# Mutating a nanobody against a Sphingomonas plasmid stabilization protein

The target is a plasmid stabilization protein from an unclassified Sphingomonas.

Target sequence: MILRWSQTARDDLTDILLHIAADDPAMALRFIDGLTTVGEALLDAPRGYPIVDGIRAKNIRRRSYRGYGLYYRVMGERLTILRVLHGARDVHSLLDKNPATD

Starting nanobody, numbered sequentially along the chain: QVQLVESGGGLVQAGGSLRLSCAASRRDYGPIAMAWFRQAPGKEREFVAKISLSDDSTTYGDSVKGRFTISRDKGKNTVYLQMDSLKPEDTAVYYCAAVGMSFRGHTVTHKLYWGQGTQVTVSS

All structures and binding changes here are computed predictions, not measurements.

## Step 1: S54H

Problem: Ser54, in the binder's CDR2 loop, hydrogen-bonds to target Gln7. Does S54H weaken binding?

Solution: No, it is predicted to strengthen it. His54 keeps the hydrogen bond and also rests against Gln7, so the ring's added surface probably helps. S54H is carried forward.

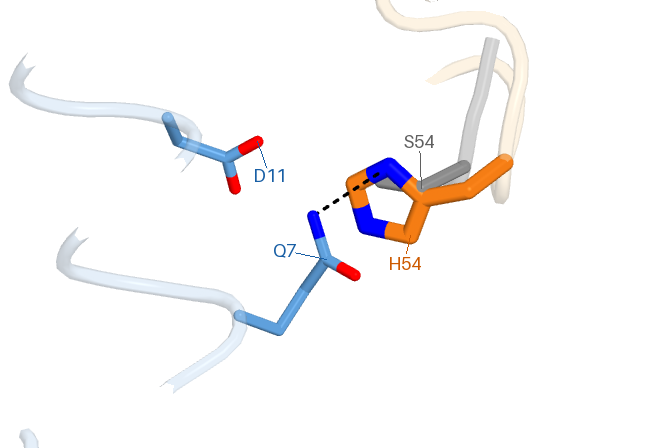
S54H beside target Gln7 and Asp11, with the old side chain gray, the new one orange and target residues blue. The close-ups each come from a single predicted structure, whose polar contacts are dashed; the text counts only contacts that most of the models share.

## Step 2: A33Q+F103Y

Problem: Ala33 in CDR1 grazes target Thr14, while Phe103 in CDR3 lies against target Trp5, Arg10 and Leu13. Is A33Q+F103Y an upgrade or a downgrade?

Solution: A large predicted downgrade, so both are dropped. Gln33 hydrogen-bonds to target Thr14 and Asp15, while Tyr103 trades its packing for a hydrogen bond to Arg10. Lost nonpolar contact may outweigh the polar gains, though neither mutation is tested alone.

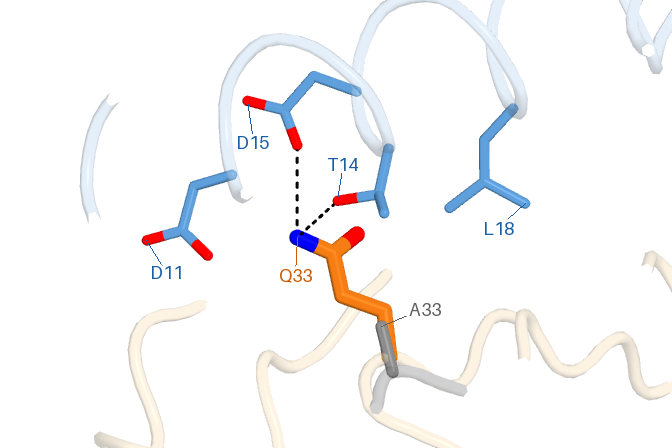
A33Q with target Asp11, Thr14, Asp15 and Leu18.

## Step 3: M34V+T107K

Problem: Met34 in CDR1 makes no lasting target contact, and Thr107 in CDR3 only brushes target Glu40. What happens to binding with M34V+T107K?

Solution: Predicted binding increases. Lys107 forms a salt bridge with Glu40, while Val34 stays out of the interface. Charge pairing is a plausible reason, but an indirect effect of Val34 cannot be excluded. Both join S54H in the best design so far.

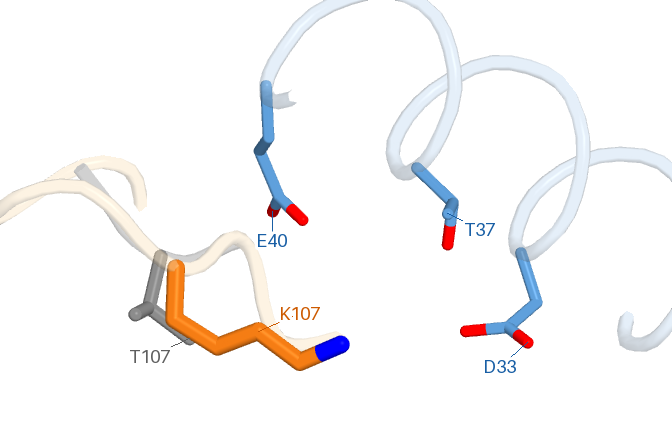
T107K with target Asp33, Thr37 and Glu40.

## Step 4: L112H

Problem: Leu112 in CDR3 sits against target Pro25. Estimate whether L112H improves, impairs or maintains binding.

Solution: It is expected to impair binding greatly. His112 reaches target Leu17 and Leu29 as well as Pro25, but burying a polar ring among these nonpolar side chains probably costs more than the contact repays. Leu112 stays.

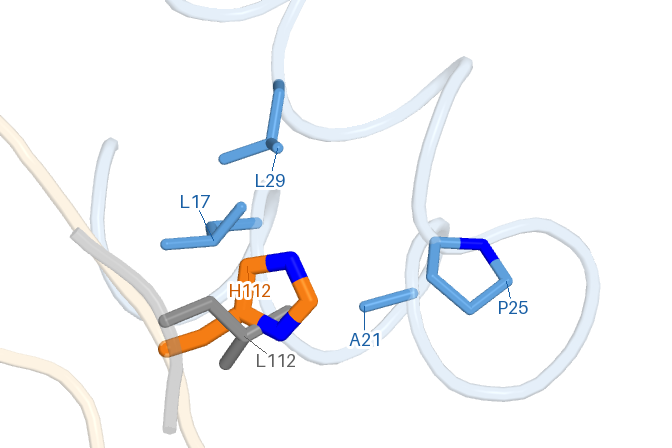
L112H with target Leu17, Ala21, Pro25 and Leu29.

## Step 5: V108K

Problem: Val108 in CDR3 touches target Trp5 and Thr36, and its backbone hydrogen-bonds to target Glu40. Suppose someone swaps in V108K. Is that an upgrade?

Solution: No, the prediction is more of a wash. Lys108 lies against target Asp33 instead. Binder Lys107 loses its salt bridge while binder His110 gains a hydrogen bond to Thr36, so losses and gains may cancel. V108K is not kept.

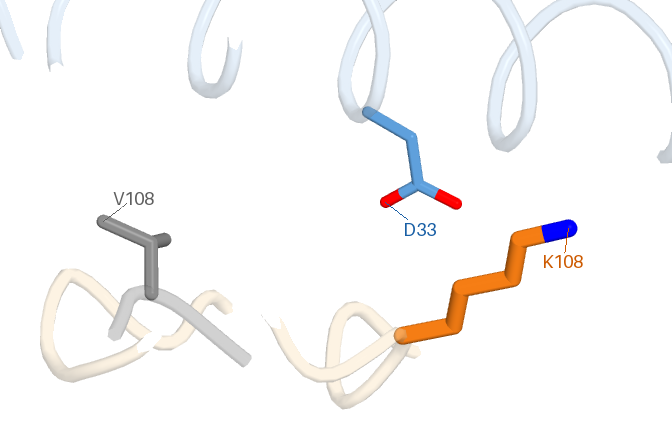
V108K with target Asp33, the old binder overlaid on the new pose.

## Step 6: K50L

Problem: Lys50 in CDR2 forms a salt bridge with target Asp15 and leans on target Leu18. Is K50L a favourable change?

Solution: No, it is modelled as strongly unfavourable. The binder adopts a different pose, with Leu50 merely skimming target Leu18, Ala21 and Leu29. Leucine cannot pair with Asp15, suggesting that the salt bridge helps orient the binder. Lys50 stays.

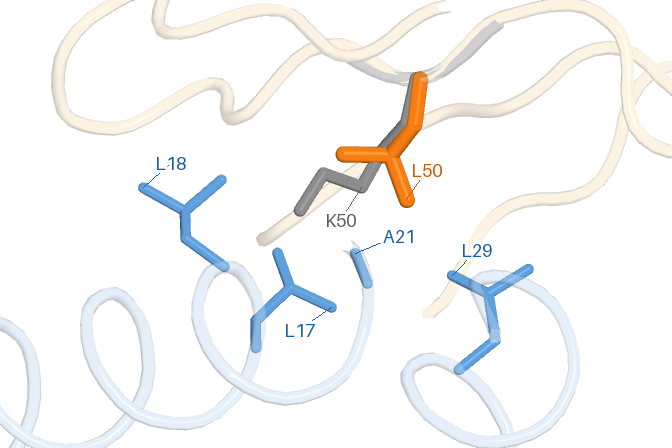
K50L with target Leu17, Leu18, Ala21 and Leu29, the old binder overlaid on the new pose.

## Step 7: V108P

Problem: Binder Val108 still meets target Trp5 and Thr36, with its backbone bonded to target Glu40. Does V108P weaken binding?

Solution: No, computed binding strengthens. Pro108 keeps both packing partners, and its backbone now hydrogen-bonds to Thr36. Nearby, binder His106 gains contact with target Leu3 and a backbone hydrogen bond to Trp5, although binder His54 loses its bond to target Gln7. Proline's rigid ring may hold CDR3 in a shape that suits this surface. V108P joins the best design so far.

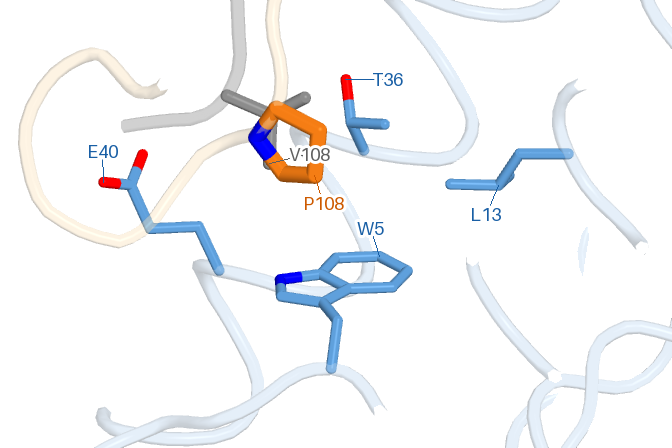
V108P with target Trp5, Leu13, Thr36 and Glu40.

## Step 8: F103S+H110W

Problem: In CDR3, Phe103 now only grazes target Trp5 and Arg10, while His110 nestles against target Leu13, Leu17 and Ile32. Is F103S+H110W an upgrade or a downgrade?

Solution: A predicted downgrade, and neither is kept. Ser103 has no stable contact, and Trp110 gains target Arg10 and Thr14 but leaves Leu17. Tryptophan may be too bulky, or the loop may need Phe103 for support; this step cannot separate the two.

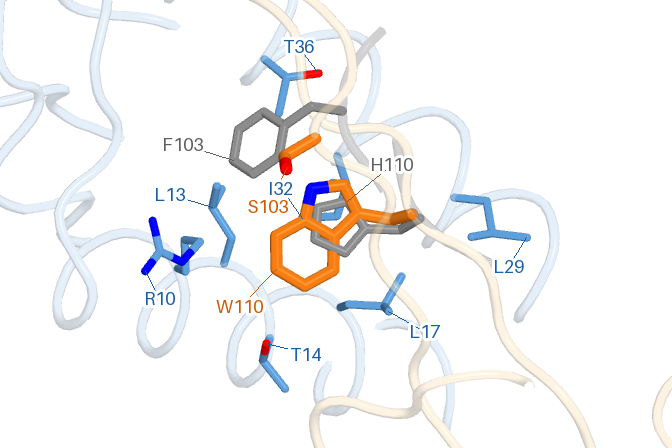
F103S+H110W with target Arg10, Leu13, Thr14, Leu17, Leu29, Ile32 and Thr36.

## Step 9: A33F+F103V

Problem: Binder Ala33 lightly touches target Thr14, as binder Phe103 does target Trp5 and Arg10. What happens to binding with A33F+F103V?

Solution: Predicted binding decreases sharply, and both are dropped. Phe33 presses on target Asp11 and Thr14, while Val103 makes no lasting contact. These contacts do not explain so large a loss. As in step 2, enlarging Ala33 and replacing Phe103 come together, so either could be responsible.

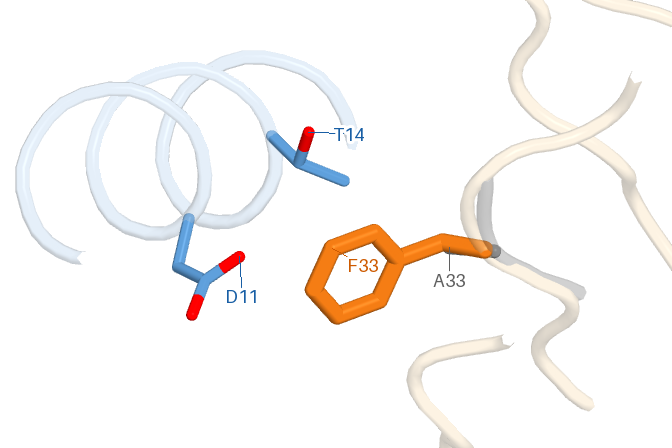
A33F with target Asp11 and Thr14.

## Step 10: H106S

Problem: His106 in CDR3 contacts target Ile2, Leu3 and Leu43, hydrogen-bonds to Leu3's backbone, and bonds through its own backbone to target Trp5. Estimate whether H106S improves, impairs or maintains binding.

Solution: It is expected to maintain it. Ser106 retains contact with Leu3 and the backbone bond to Trp5, which suggests that the histidine ring adds little. With no gain, His106 stays.

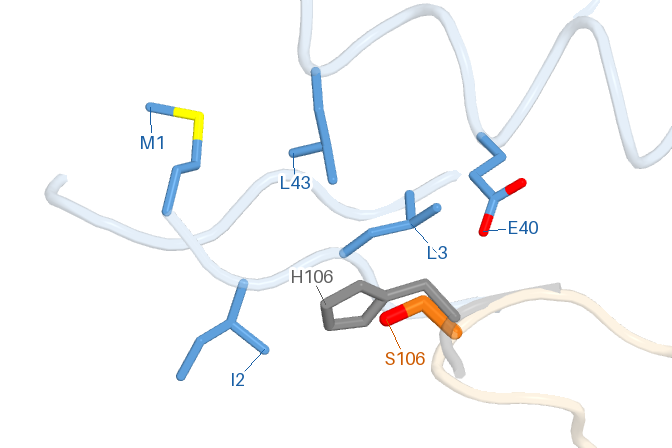
H106S with target Met1, Ile2, Leu3, Glu40 and Leu43.

## Step 11: H110Y

Problem: Binder His110 rests on target Leu13, Leu17 and Ile32. Suppose H110Y is swapped in. Is that an upgrade?

Solution: No, modelled binding is about level. Tyr110 covers the same residues and hydrogen-bonds to the backbone of target Arg10, while binder Pro108 loses its bond to target Thr36. Either ring seems to suit this nonpolar patch. His110 stays.

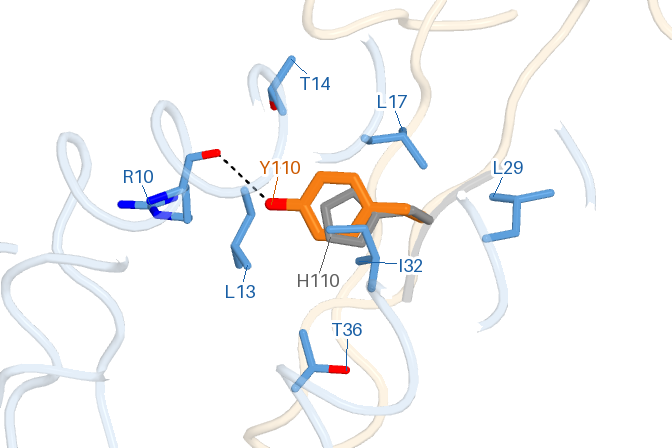
H110Y with target Arg10, Leu13, Thr14, Leu17, Leu29, Ile32 and Thr36.

## Step 12: S52Y

Problem: Ser52 in CDR2 scarcely reaches target Asp11. Could you say whether S52Y is favourable?

Solution: It is predicted to be neutral. Tyr52 lies along target Asp11 and Thr14, hydrogen-bonding to the Asp11 backbone and to target Asp15. The cost of stripping water from these polar groups may offset the new bonds. Ser52 stays.

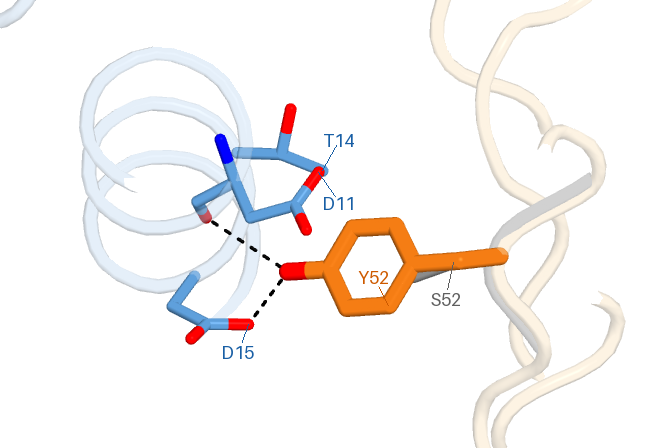
S52Y with target Asp11, Thr14 and Asp15.

## Step 13: H54R

Problem: Binder His54 sits against target Gln7. Does H54R weaken binding?

Solution: No, computed binding looks unaffected. Arg54 keeps the Gln7 contact and adds a salt bridge with target Asp11, whose benefit may be spent on immobilizing a flexible side chain. His54 stays.

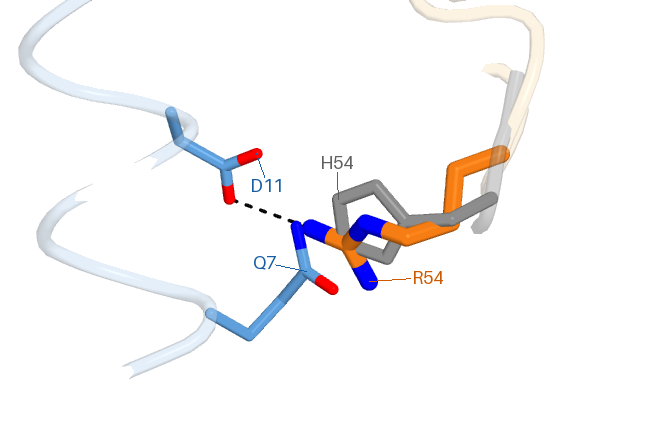
H54R with target Gln7 and Asp11.

## Step 14: K50I+P108N

Problem: Binder Lys50 pairs with target Asp15 and touches Leu18; binder Pro108 rests on target Trp5 and Thr36, hydrogen-bonding to the latter. Is K50I+P108N an upgrade or a downgrade?

Solution: A large predicted downgrade, so neither is kept. The pose changes, leaving Ile50 on target Leu17 and Asn108 just brushing target Glu40. Losing the salt bridge may be enough, judging by step 6, though removing the proline could contribute.

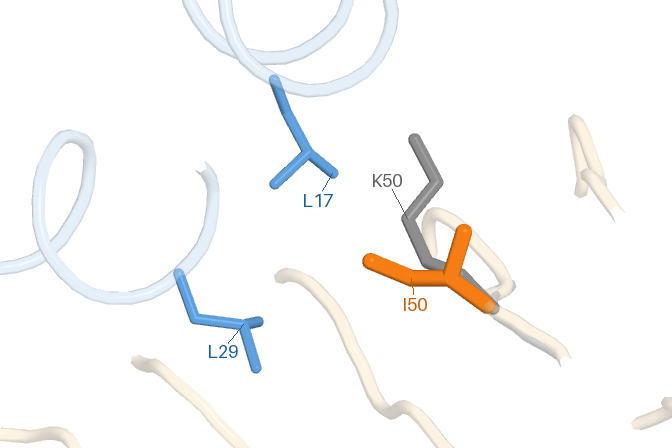
K50I with target Leu17 and Leu29, the old binder overlaid on the new pose.

## Step 15: K107H+H110K

Problem: Binder Lys107 now forms a salt bridge with target Asp33 and runs along target Thr36, Thr37 and Glu40, hydrogen-bonding to Thr37. Binder His110 covers target Leu13, Leu17 and Ile32. What happens with K107H+H110K?

Solution: Modelled binding falls steeply. His107 hydrogen-bonds to Asp33 and Glu40, while Lys110 takes over the salt bridge and leaves both leucines. Binder His106 and Pro108 lose their backbone bonds to the target. The pair probably unsettles the fit of CDR3, and both are dropped.

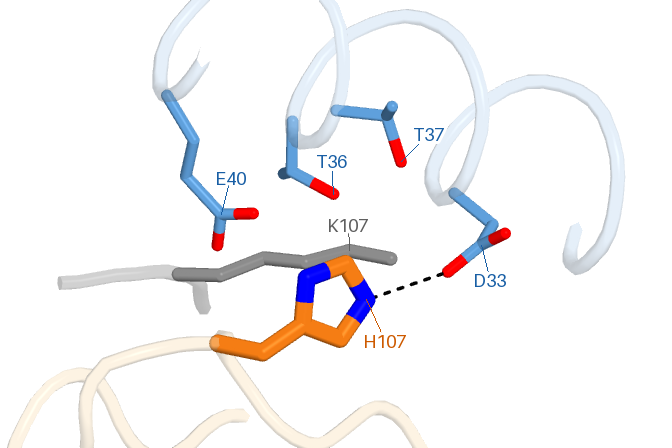
K107H with target Asp33, Thr36, Thr37 and Glu40.

## Step 16: K50L+K111R

Problem: Binder Lys50 engages target Asp15 and Leu18, while Lys111 in CDR3 skims target Leu29. Estimate whether K50L+K111R improves, impairs or maintains binding.

Solution: It is expected to impair binding severely. In an altered pose, Leu50 meets target Leu17 and Arg111 meets target Asp33. K50L alone also causes a large predicted loss, so Arg111 apparently cannot compensate. Neither is kept.

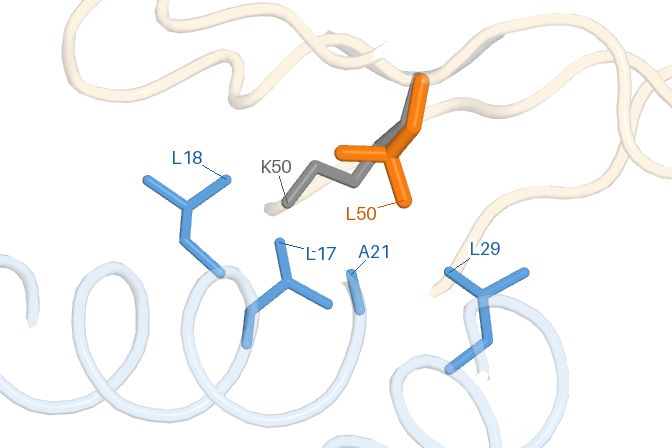
K50L with target Leu17, Leu18, Ala21 and Leu29, the old binder overlaid on the new pose.

## Step 17: R104N

Problem: Arg104 in CDR3 has only glancing contact with target Glu40. Suppose someone introduces R104N. Is that an upgrade?

Solution: No, it is predicted to be a wash. Asn104 is just as loosely engaged with Glu40, so the charge here probably contributes little. Arg104 stays.

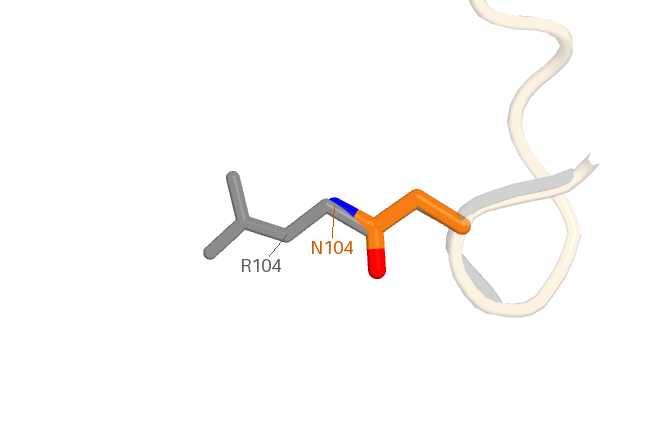
R104N, with no target residue near enough to draw.

## What the predictions favour

The best design overall carries M34V+S54H+T107K+V108P. It is predicted to bind far better than the starting nanobody, with a confidently modelled interface.

Final sequence: QVQLVESGGGLVQAGGSLRLSCAASRRDYGPIAVAWFRQAPGKEREFVAKISLHDDSTTYGDSVKGRFTISRDKGKNTVYLQMDSLKPEDTAVYYCAAVGMSFRGHKPTHKLYWGQGTQVTVSS

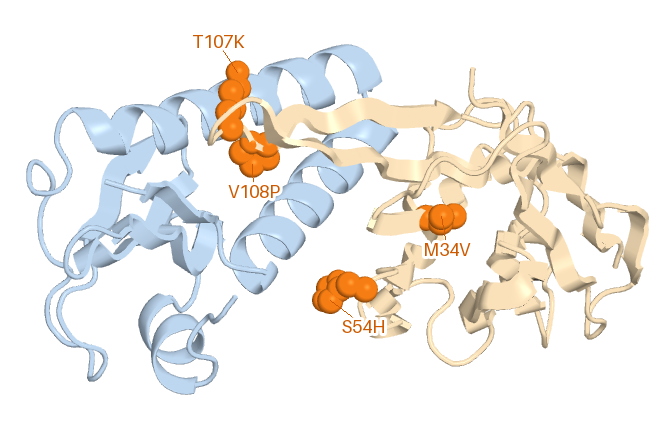
The whole final complex, with the target pale blue, the binder pale orange and the mutated side chains as orange spheres.

Against the target's acidic residues, the predictions favour lysine at binder position 50, facing Asp15, and probably at 107, near Asp33 and Glu40. Every nonpolar replacement tried at 50 comes with a changed pose and a large predicted loss.

Along CDR3, they favour proline at 108 against target Trp5 and Thr36, histidine or tyrosine at 110 over target Leu13, Leu17 and Ile32, and nonpolar leucine at 112 beside target Pro25 and Leu29. Binder Ala35, Phe37, Val99 and Trp114 complete the nonpolar contact around target Leu18 and Pro25, though they are untested. In CDR2, histidine or arginine at 54 supplies contact with target Gln7. Binder positions 52, 104 and 106 tolerate the mutations tried.

The predictions argue against removing Lys50's charge, placing histidine at 112, or exchanging the residues at 107 and 110. Enlarging binder Ala33, replacing Phe103 and putting tryptophan at 110 also look risky, although that evidence comes only from paired mutations. Extra hydrogen bonds or salt bridges do not by themselves ensure better predicted binding.